Substitutions in a nanobody against a DUF7660 domain protein

A tyrosine set in a helix, with an aspartate and a pair of asparagines nearby, marked the site approached by this nanobody. The target was a DUF7660 domain-containing protein from Bacteroidota, possibly a single domain of it. All structures and binding changes described here came from computation, and none was observed in an experiment.

Target sequence: MGNNTLPEEVTDRKSFVEFCNSLRTEFNADNDSWKNNTLSTFLEALESYANDIQGYYNNNHLGINADIPTWRTFAAILRGASIYE

Starting nanobody: QVQLVESGGGLVQPGGSLRLSCAASRSISGIYDVGWYRQAPGKERESVASHTPFERPRYADSVKGRFTISRDNAKNTVYLQMNSLKPEDTAVYYCTTFRIKDGVRSWGQGTQVTVSS

Modelled complex:
């Protein structure tokens, strides 16, 4: 359906904007579902997951190079930052 | 470092269903790859199902549409719902987790599933 929480579906600027809207809507409805629900903890997690995401791609055999900037990878980092420890 | 304990295996007739559980000794919330592998006698261990939060689950072609992986983070438990079971699904099923941060993969001891008339 219009579920923009799946980073693999984020392929351009328009879908990225929709994805960001979905994240905001989810957070506003139930921010306790996010482990990283303060700006400080979210930004820390964003940094950590951006650093580690190549390991996720490798372990799951996705064939994605995280050093290539794509809308999918930007969305994946934002999505993961909500819970990454 | 994570201890994993599988349960829910057993003997079942073809067409039946089983639900496997995998209890983890630590929190599995967060970005923590979970999965199920199986190994039949004399065969290599093969991936059956895997999942990372916020991604679509992945399945072996032989089980798509019949098996569903899920997790309950409040209970630190991973599940494998197995429907429409076939004799070729007979195997020891292993739960596994992979922690991205340190690259550590953990395995359970396995639970036997036998599908026979």
């Amino acid at each position: 359906m219009g579920n923009n929480t799946l980073p693999e579906e984020v392929t351009d600027r328009k879908s990225f904007v929709e994805f960001c809207n979905s994240l905001r809507t989810e957070f506003n409805a139930d921010n306790d579902s996010w482990k990283n629900n303060t700006l400080s903890t979210f930004l820390e997690a964003l940094e950590s997951y951006a650093n580690d995401i190549q390991g996720y791609y490798n372990n799951n055999h996705l064939g994605i190079n995280a050093d290539i900037p794509t809308w999918r990878t930007f969305a994946a980092i934002l999505r993961g930052a909500s819970i990454y420890e | 470092q994570v201890q994993l304990v599988e349960s829910g295996g057993g003997l079942v007739q073809p067409g039946g269903s089983l639900r496997l559980s995998c209890a983890a000794s630590r929190s599995i919330s967060g970005i923590y790859d979970v999965g199920w592998y199986r190994q039949a006698p004399g065969k290599e261990r093969e991936s059956v199902a895997s999942h990372t939060p916020f991604e679509r689950p992945r399945y072996a072609d032989s089980v798509k549409g019949r098996f569903t992986i899920s997790r309950d983070n409040a209970k630190n438990t991973v599940y494998l719902q197995m429907n429409s079971l076939k004799p070729e699904d007979t195997a020891v099923y292993y739960c596994t987790t992979f922690r991205i941060k340190d690259g550590v993969r953990s395995w359970g001891q396995g639970t036997q599933v036998t599908v026979s008339s």

Positions are numbered sequentially along each chain, not by an antibody scheme. Every substitution was made in the nanobody, and each mutant was built from and compared with the template, meaning the best design up to that point.

1. With D to Y at position 33, F to Y at 98 and R to L at 105, binding was expected to decrease. In CDR1, D33 had hydrogen-bonded to target N59 and N60, while in CDR3, F98 had packed against N59 and R105 had hydrogen-bonded to it. The mutant could not be placed reliably, so disruption around these asparagines was only a possible cause.

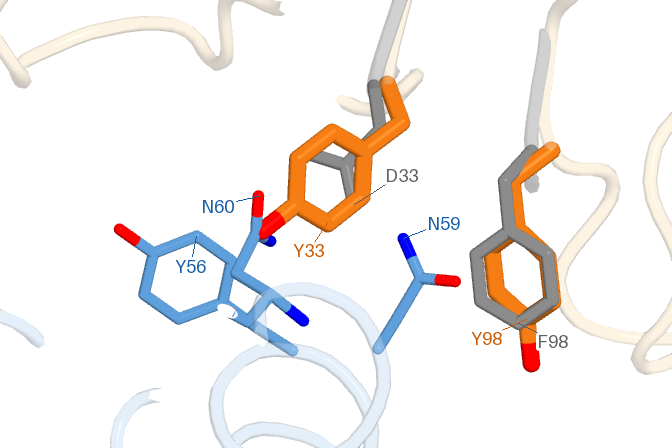
D to Y at 33 and F to Y at 98, laid onto the earlier pose near target Y56, N59 and N60, with old side chains gray, new ones orange and target residues blue. These views use one predicted model apiece and draw its polar contacts as dashes; the description keeps to bonds found in a majority of the models.

2. As for S to R at position 29, F to H at 98 and R to S at 105, the nanobody ended up with worse predicted binding. S29 in CDR1 had hydrogen-bonded to target K35, which an arginine might repel. The partners of target N59 also changed, however, and no dependable pose emerged to separate these effects.

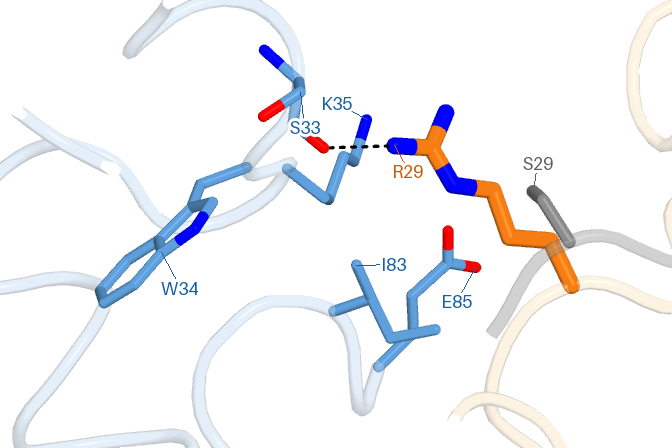
S to R at 29, with target K35, I83 and E85.

3. Substituting G to S at position 30, F to S at 98 and D to G at 102 was expected to weaken the complex. G30 had only grazed the target and D102 had no lasting contact. That made the lost F98 ring a suspect, although the mutant's placement was uncertain.

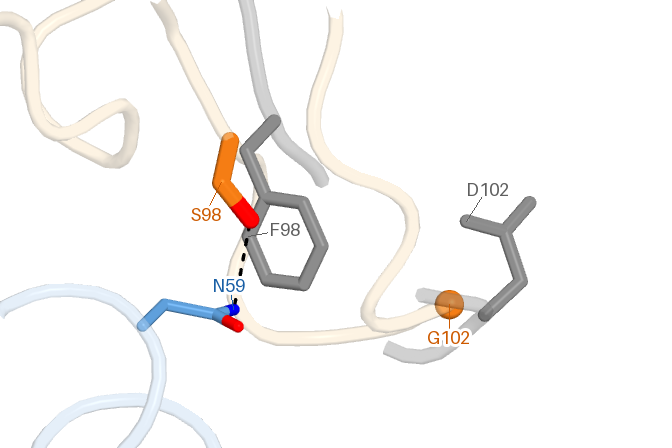
F to S at 98 and D to G at 102, with target N59.

4. Together, E to L at position 55, R to K at 56 and K to R at 101 made for a better predicted binder, which became the template. In CDR2, L55 removed a negative charge near target E8 and packed against target Y56 and N60. In CDR3, R101 kept the salt bridge to target D52 and added a hydrogen bond to the target's E85 backbone, as arginine's branched tip allows. These gains apparently outweighed the loss of R56's salt bridges to target E8 and E9, and of hydrogen bonds from D33 and R105.

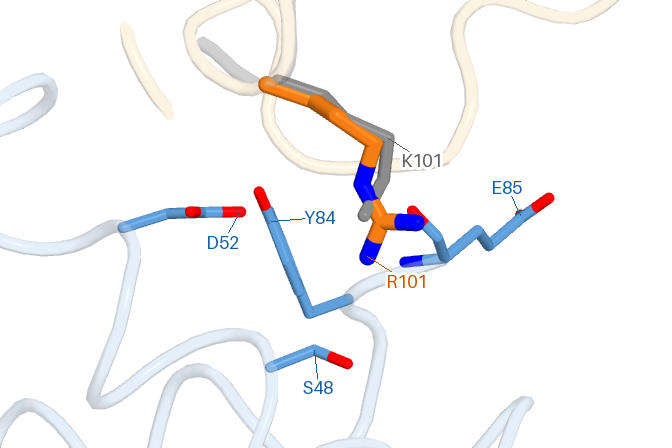
K to R at 101, with target S48, D52, Y84 and E85.

5. The model estimated that S to N at position 29, R to F at 58 and I to A at 100 boosted binding, and this mutant became the template. R58 in CDR2 had scarcely reached target N60, whereas F58 lay against both N60 and H61. A100 packed on target D52, G55 and Y56 and gained a backbone hydrogen bond to Y56, perhaps because a small side chain let CDR3 approach the helix. N29 gave up the hydrogen bond to target K35. No single substitution could be credited.

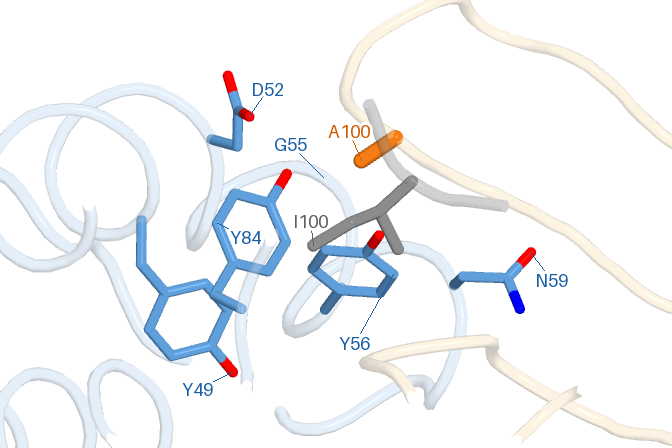
I to A at 100, with target D52, G55 and Y56.

6. Once N to Q at position 29, K to L at 56 and R to Y at 101 were introduced, binding was expected to fall sharply. In the template, R101 bonded to target S48, D52 and the E85 backbone, and an uncharged tyrosine could not supply the salt bridge. That explanation remained tentative, since no trustworthy pose was found and K56, resting on target E8, changed too.

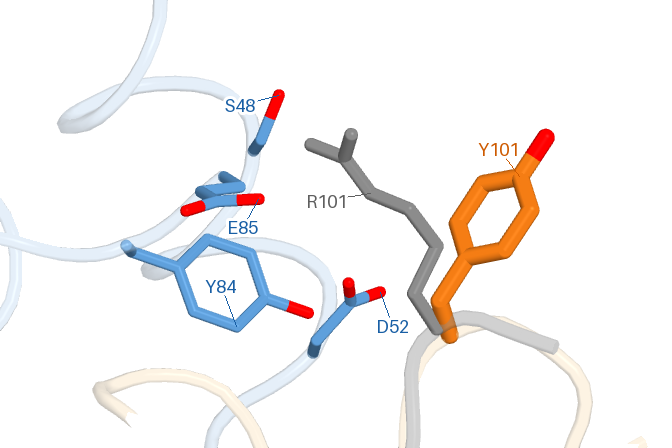
R to Y at 101, with target S48, D52, Y84 and E85.

7. With D to P at position 33 alone, predicted binding ended up far worse. D33 had packed against target Y56 and N59 and hydrogen-bonded to N59. Proline has no polar side chain and restricts the backbone, and either property could have mattered, but the pose was too uncertain to tell.

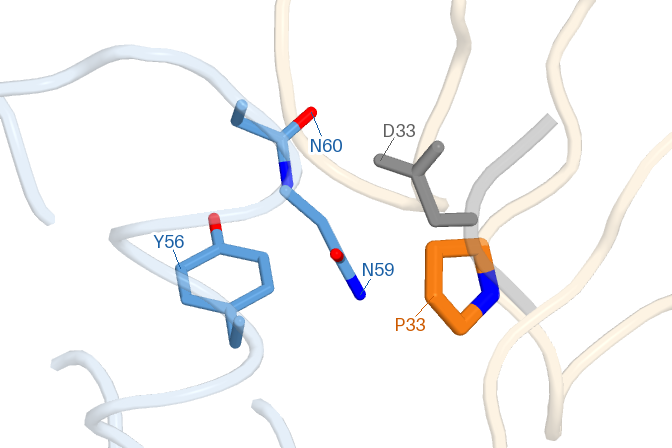
D to P at 33, with target Y56, N59 and N60.

8. Combining F to L at position 98, A to I at 100 and R to K at 101 was expected to weaken the complex greatly. The nanobody shifted on the target. L98 still touched target N59 but no longer Y56, I100 lost the backbone hydrogen bond to target Y56, and K101 merely packed against target D52. Hydrophobic bulk at 100 apparently did not compensate for the lost polar bonds.

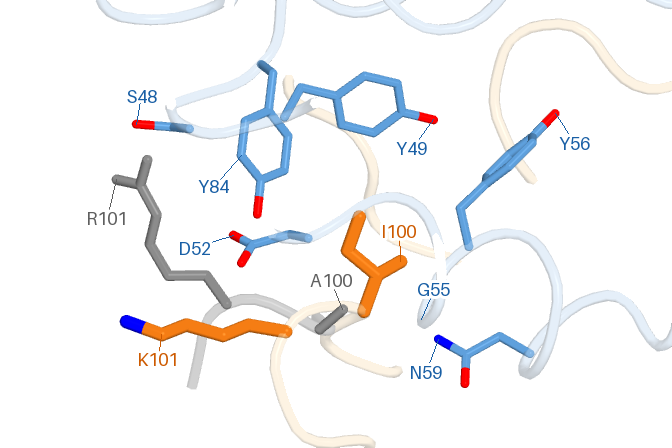
A to I at 100 and R to K at 101, with target D52, G55, Y56 and Y84.

9. Substituting S to L at position 27, N to F at 29 and S to N at 50 left predicted binding about unchanged, and the template was kept. Position 27 stayed clear of the target. F29 reached target I83, and N50 in CDR2 hydrogen-bonded to target N59 as well as N60. However, I31 lost its packing on target Y49, Y56 and I83, so gains and losses may have cancelled.

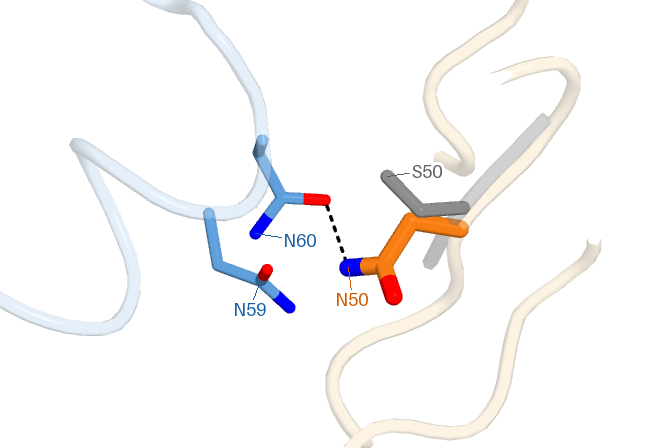
S to N at 50, with target N59 and N60.

10. The model estimated that F to L at position 58 greatly diminished binding. No reliable pose was obtained, but this lone substitution suggested that hydrophobicity was not enough there. A flat ring probably fitted against target N60 and H61 better than a branched chain.

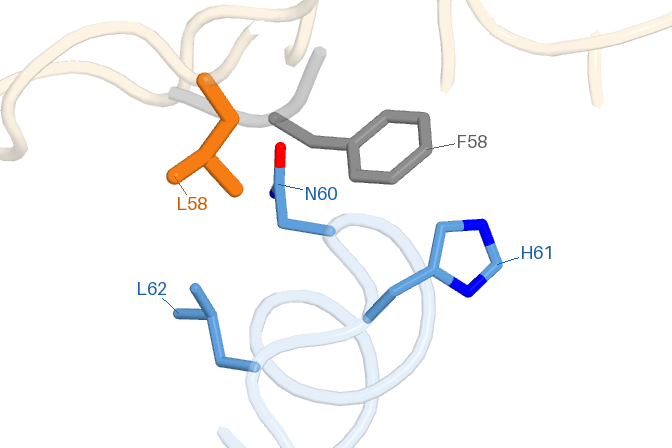
F to L at 58, with target N60, H61 and L62.

11. With L to F at position 55, binding was expected to stay about level, so the template stood. F55 kept the leucine's packing on target Y56, Y57 and L62 and added N60, while F58 lost contact with that asparagine. This patch seemed to accept either hydrophobic side chain.

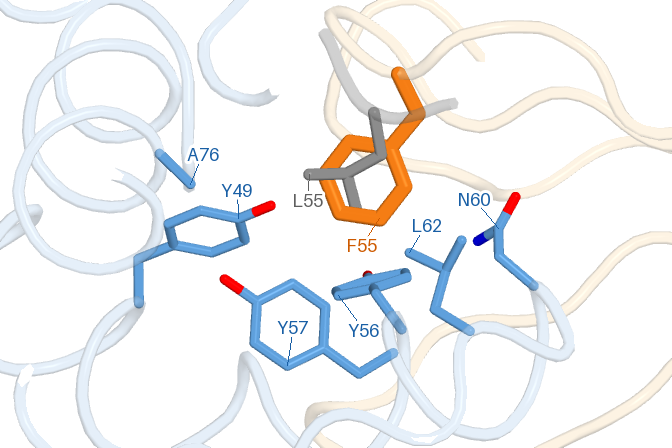
L to F at 55, with target Y56, Y57, N60 and L62.

12. As for I to T at position 31, predicted binding ended up far better, and the mutant became the template. I31 in CDR1 had packed against target Y49, Y56, I83 and Y84, yet T31 made no lasting contact. Instead its neighbor Y32 moved onto those residues and hydrogen-bonded to target Y49. The smaller, more polar threonine probably freed this tyrosine-rich patch for an aromatic side chain that suited it better. A substitution can thus act through the residue next door.

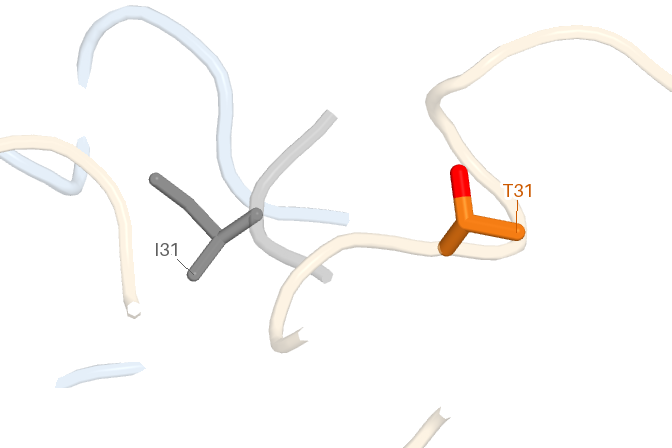
I to T at 31, with the old nanobody laid onto the new pose and no target residue close enough to draw.

13. Substituting N to S at position 29, R to K at 101 and R to E at 105 was expected to weaken the complex severely. S29 lost the packing that N29 now made on target K35 and E85. K101 kept the hydrogen bond to the target's E85 backbone but not the salt bridge to D52, and E105 lost the hydrogen bond to target N59. Y32 also left target Y49, Y56 and I83, so the damage extended beyond the substituted positions.

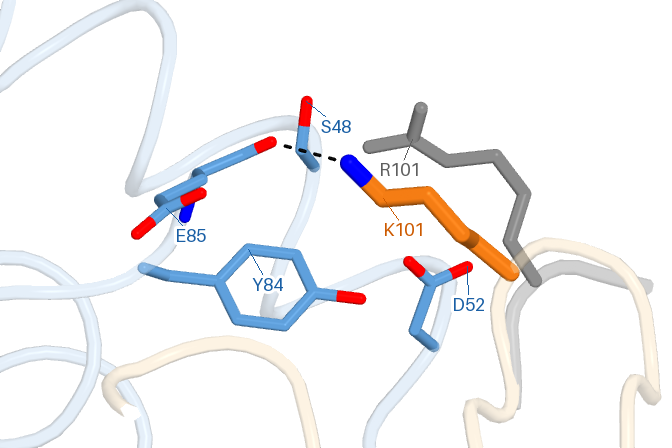
R to K at 101, with target D52, Y84 and E85.

14. Together, T to F at position 52, F to S at 98 and R to K at 101 made for a much worse predicted binder. The pose moved, and Y32 again lost packing. F52 in CDR2 lacked the threonine's hydrogen bond to target N60 and its contact with Y56. S98 hydrogen-bonded to target N59 but no longer packed on Y56, and K101 formed no salt bridge. Loss of cover around target Y56 was a plausible contributor.

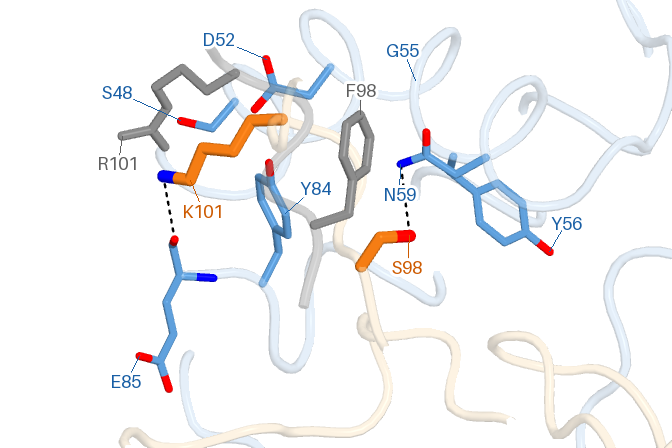
R to K at 101 and F to S at 98, with target D52, Y56, N59 and E85.

15. The model estimated that Y to N at position 32, S to D at 50 and L to F at 55 strongly diminished binding. N32 only brushed target Y56, abandoning the patch that Y32 had filled. D50 hydrogen-bonded to target H61 instead of N60, and H51 lost its backbone bond to target N60. Since F55 had been roughly neutral in an earlier template, the other substitutions were likelier causes.

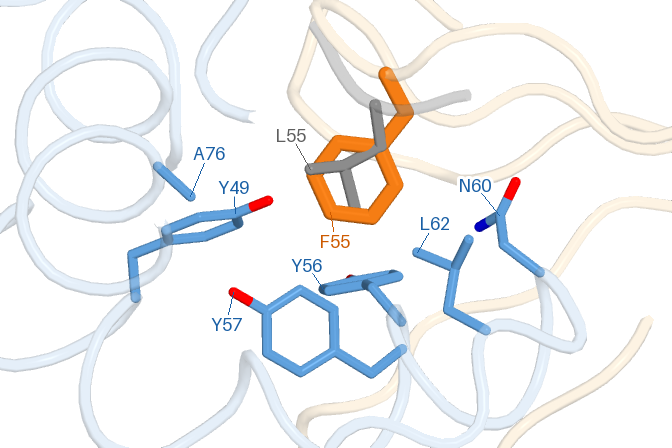
L to F at 55, with target Y56, Y57, N60 and L62.

16. With F to D at position 98 alone, binding was expected to drop steeply. D98 exchanged packing on target Y56 and N59 for a hydrogen bond to N59, and Y32 lost its hold on target Y49, Y56 and I83. New backbone hydrogen bonds from T31 and T52 did not make up for this. The phenylalanine ring may have supported the whole arrangement around target Y56.

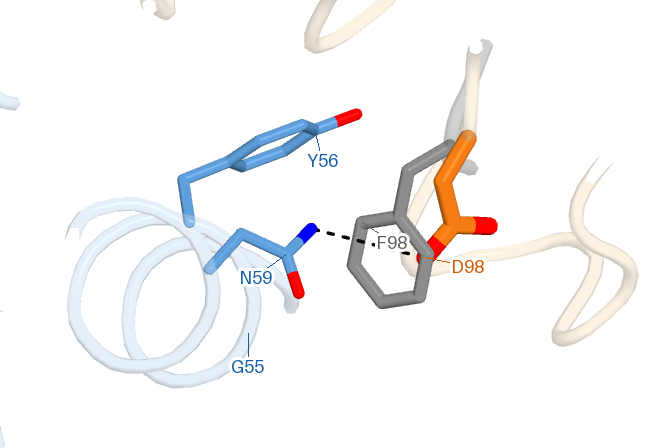
F to D at 98, with target G55, Y56 and N59.

17. As for N to S at position 29, D to N at 33 and F to R at 58, predicted binding ended up far worse. The substitutions removed the charge from D33, which had hydrogen-bonded to target N59 and N60, and the ring that had rested on target N60 and H61. Without a credible pose, their effects and that of S29 could not be separated.

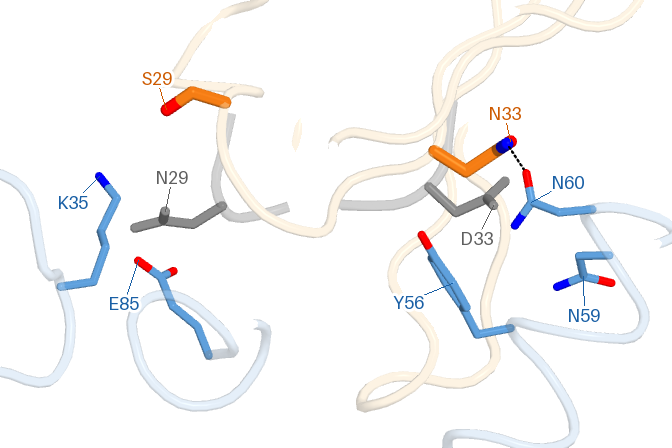
D to N at 33 and N to S at 29, with target K35, N59, N60 and E85.

The best design was mutant 12, which was predicted to bind far better than the starting nanobody, through a confidently modelled interface. It carried N29, T31, L55, K56, F58, A100 and R101.

Final nanobody: QVQLVESGGGLVQPGGSLRLSCAASRSINGTYDVGWYRQAPGKERESVASHTPFLKPFYADSVKGRFTISRDNAKNTVYLQMNSLKPEDTAVYYCTTFRARDGVRSWGQGTQVTVSS

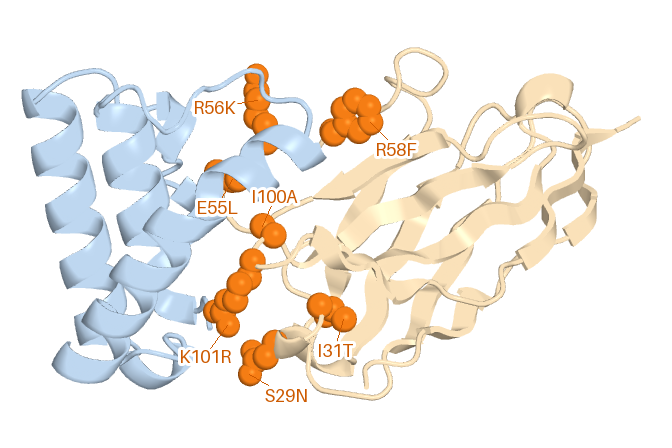
The final complex, with the target pale blue, the nanobody pale orange and side chains that differ from the start as orange spheres.

Overall, the predictions favored a nanobody that surrounded target Y56. They preferred tyrosine at 32 against target Y49, Y56, I83 and Y84, with threonine rather than isoleucine at 31, and phenylalanine at 98 against target Y56 and N59. Phenylalanine was also favored at 58, beside target N60 and H61, while either leucine or phenylalanine served at 55, on target Y57 and L62. P53 and F54 covered target I83 but were never varied.

On the polar side, the best design used D33, S50, T52 and R105 to hydrogen-bond with target N59 and N60. Alanine at 100 against the helix and arginine at 101 facing target D52 and E85 were favored, though neither was tested alone. The predictions argued most directly against proline at 33, leucine at 58 and aspartate at 98. More broadly, they disfavored every mutant that replaced F98 or R101, and those that cost Y32 its packing.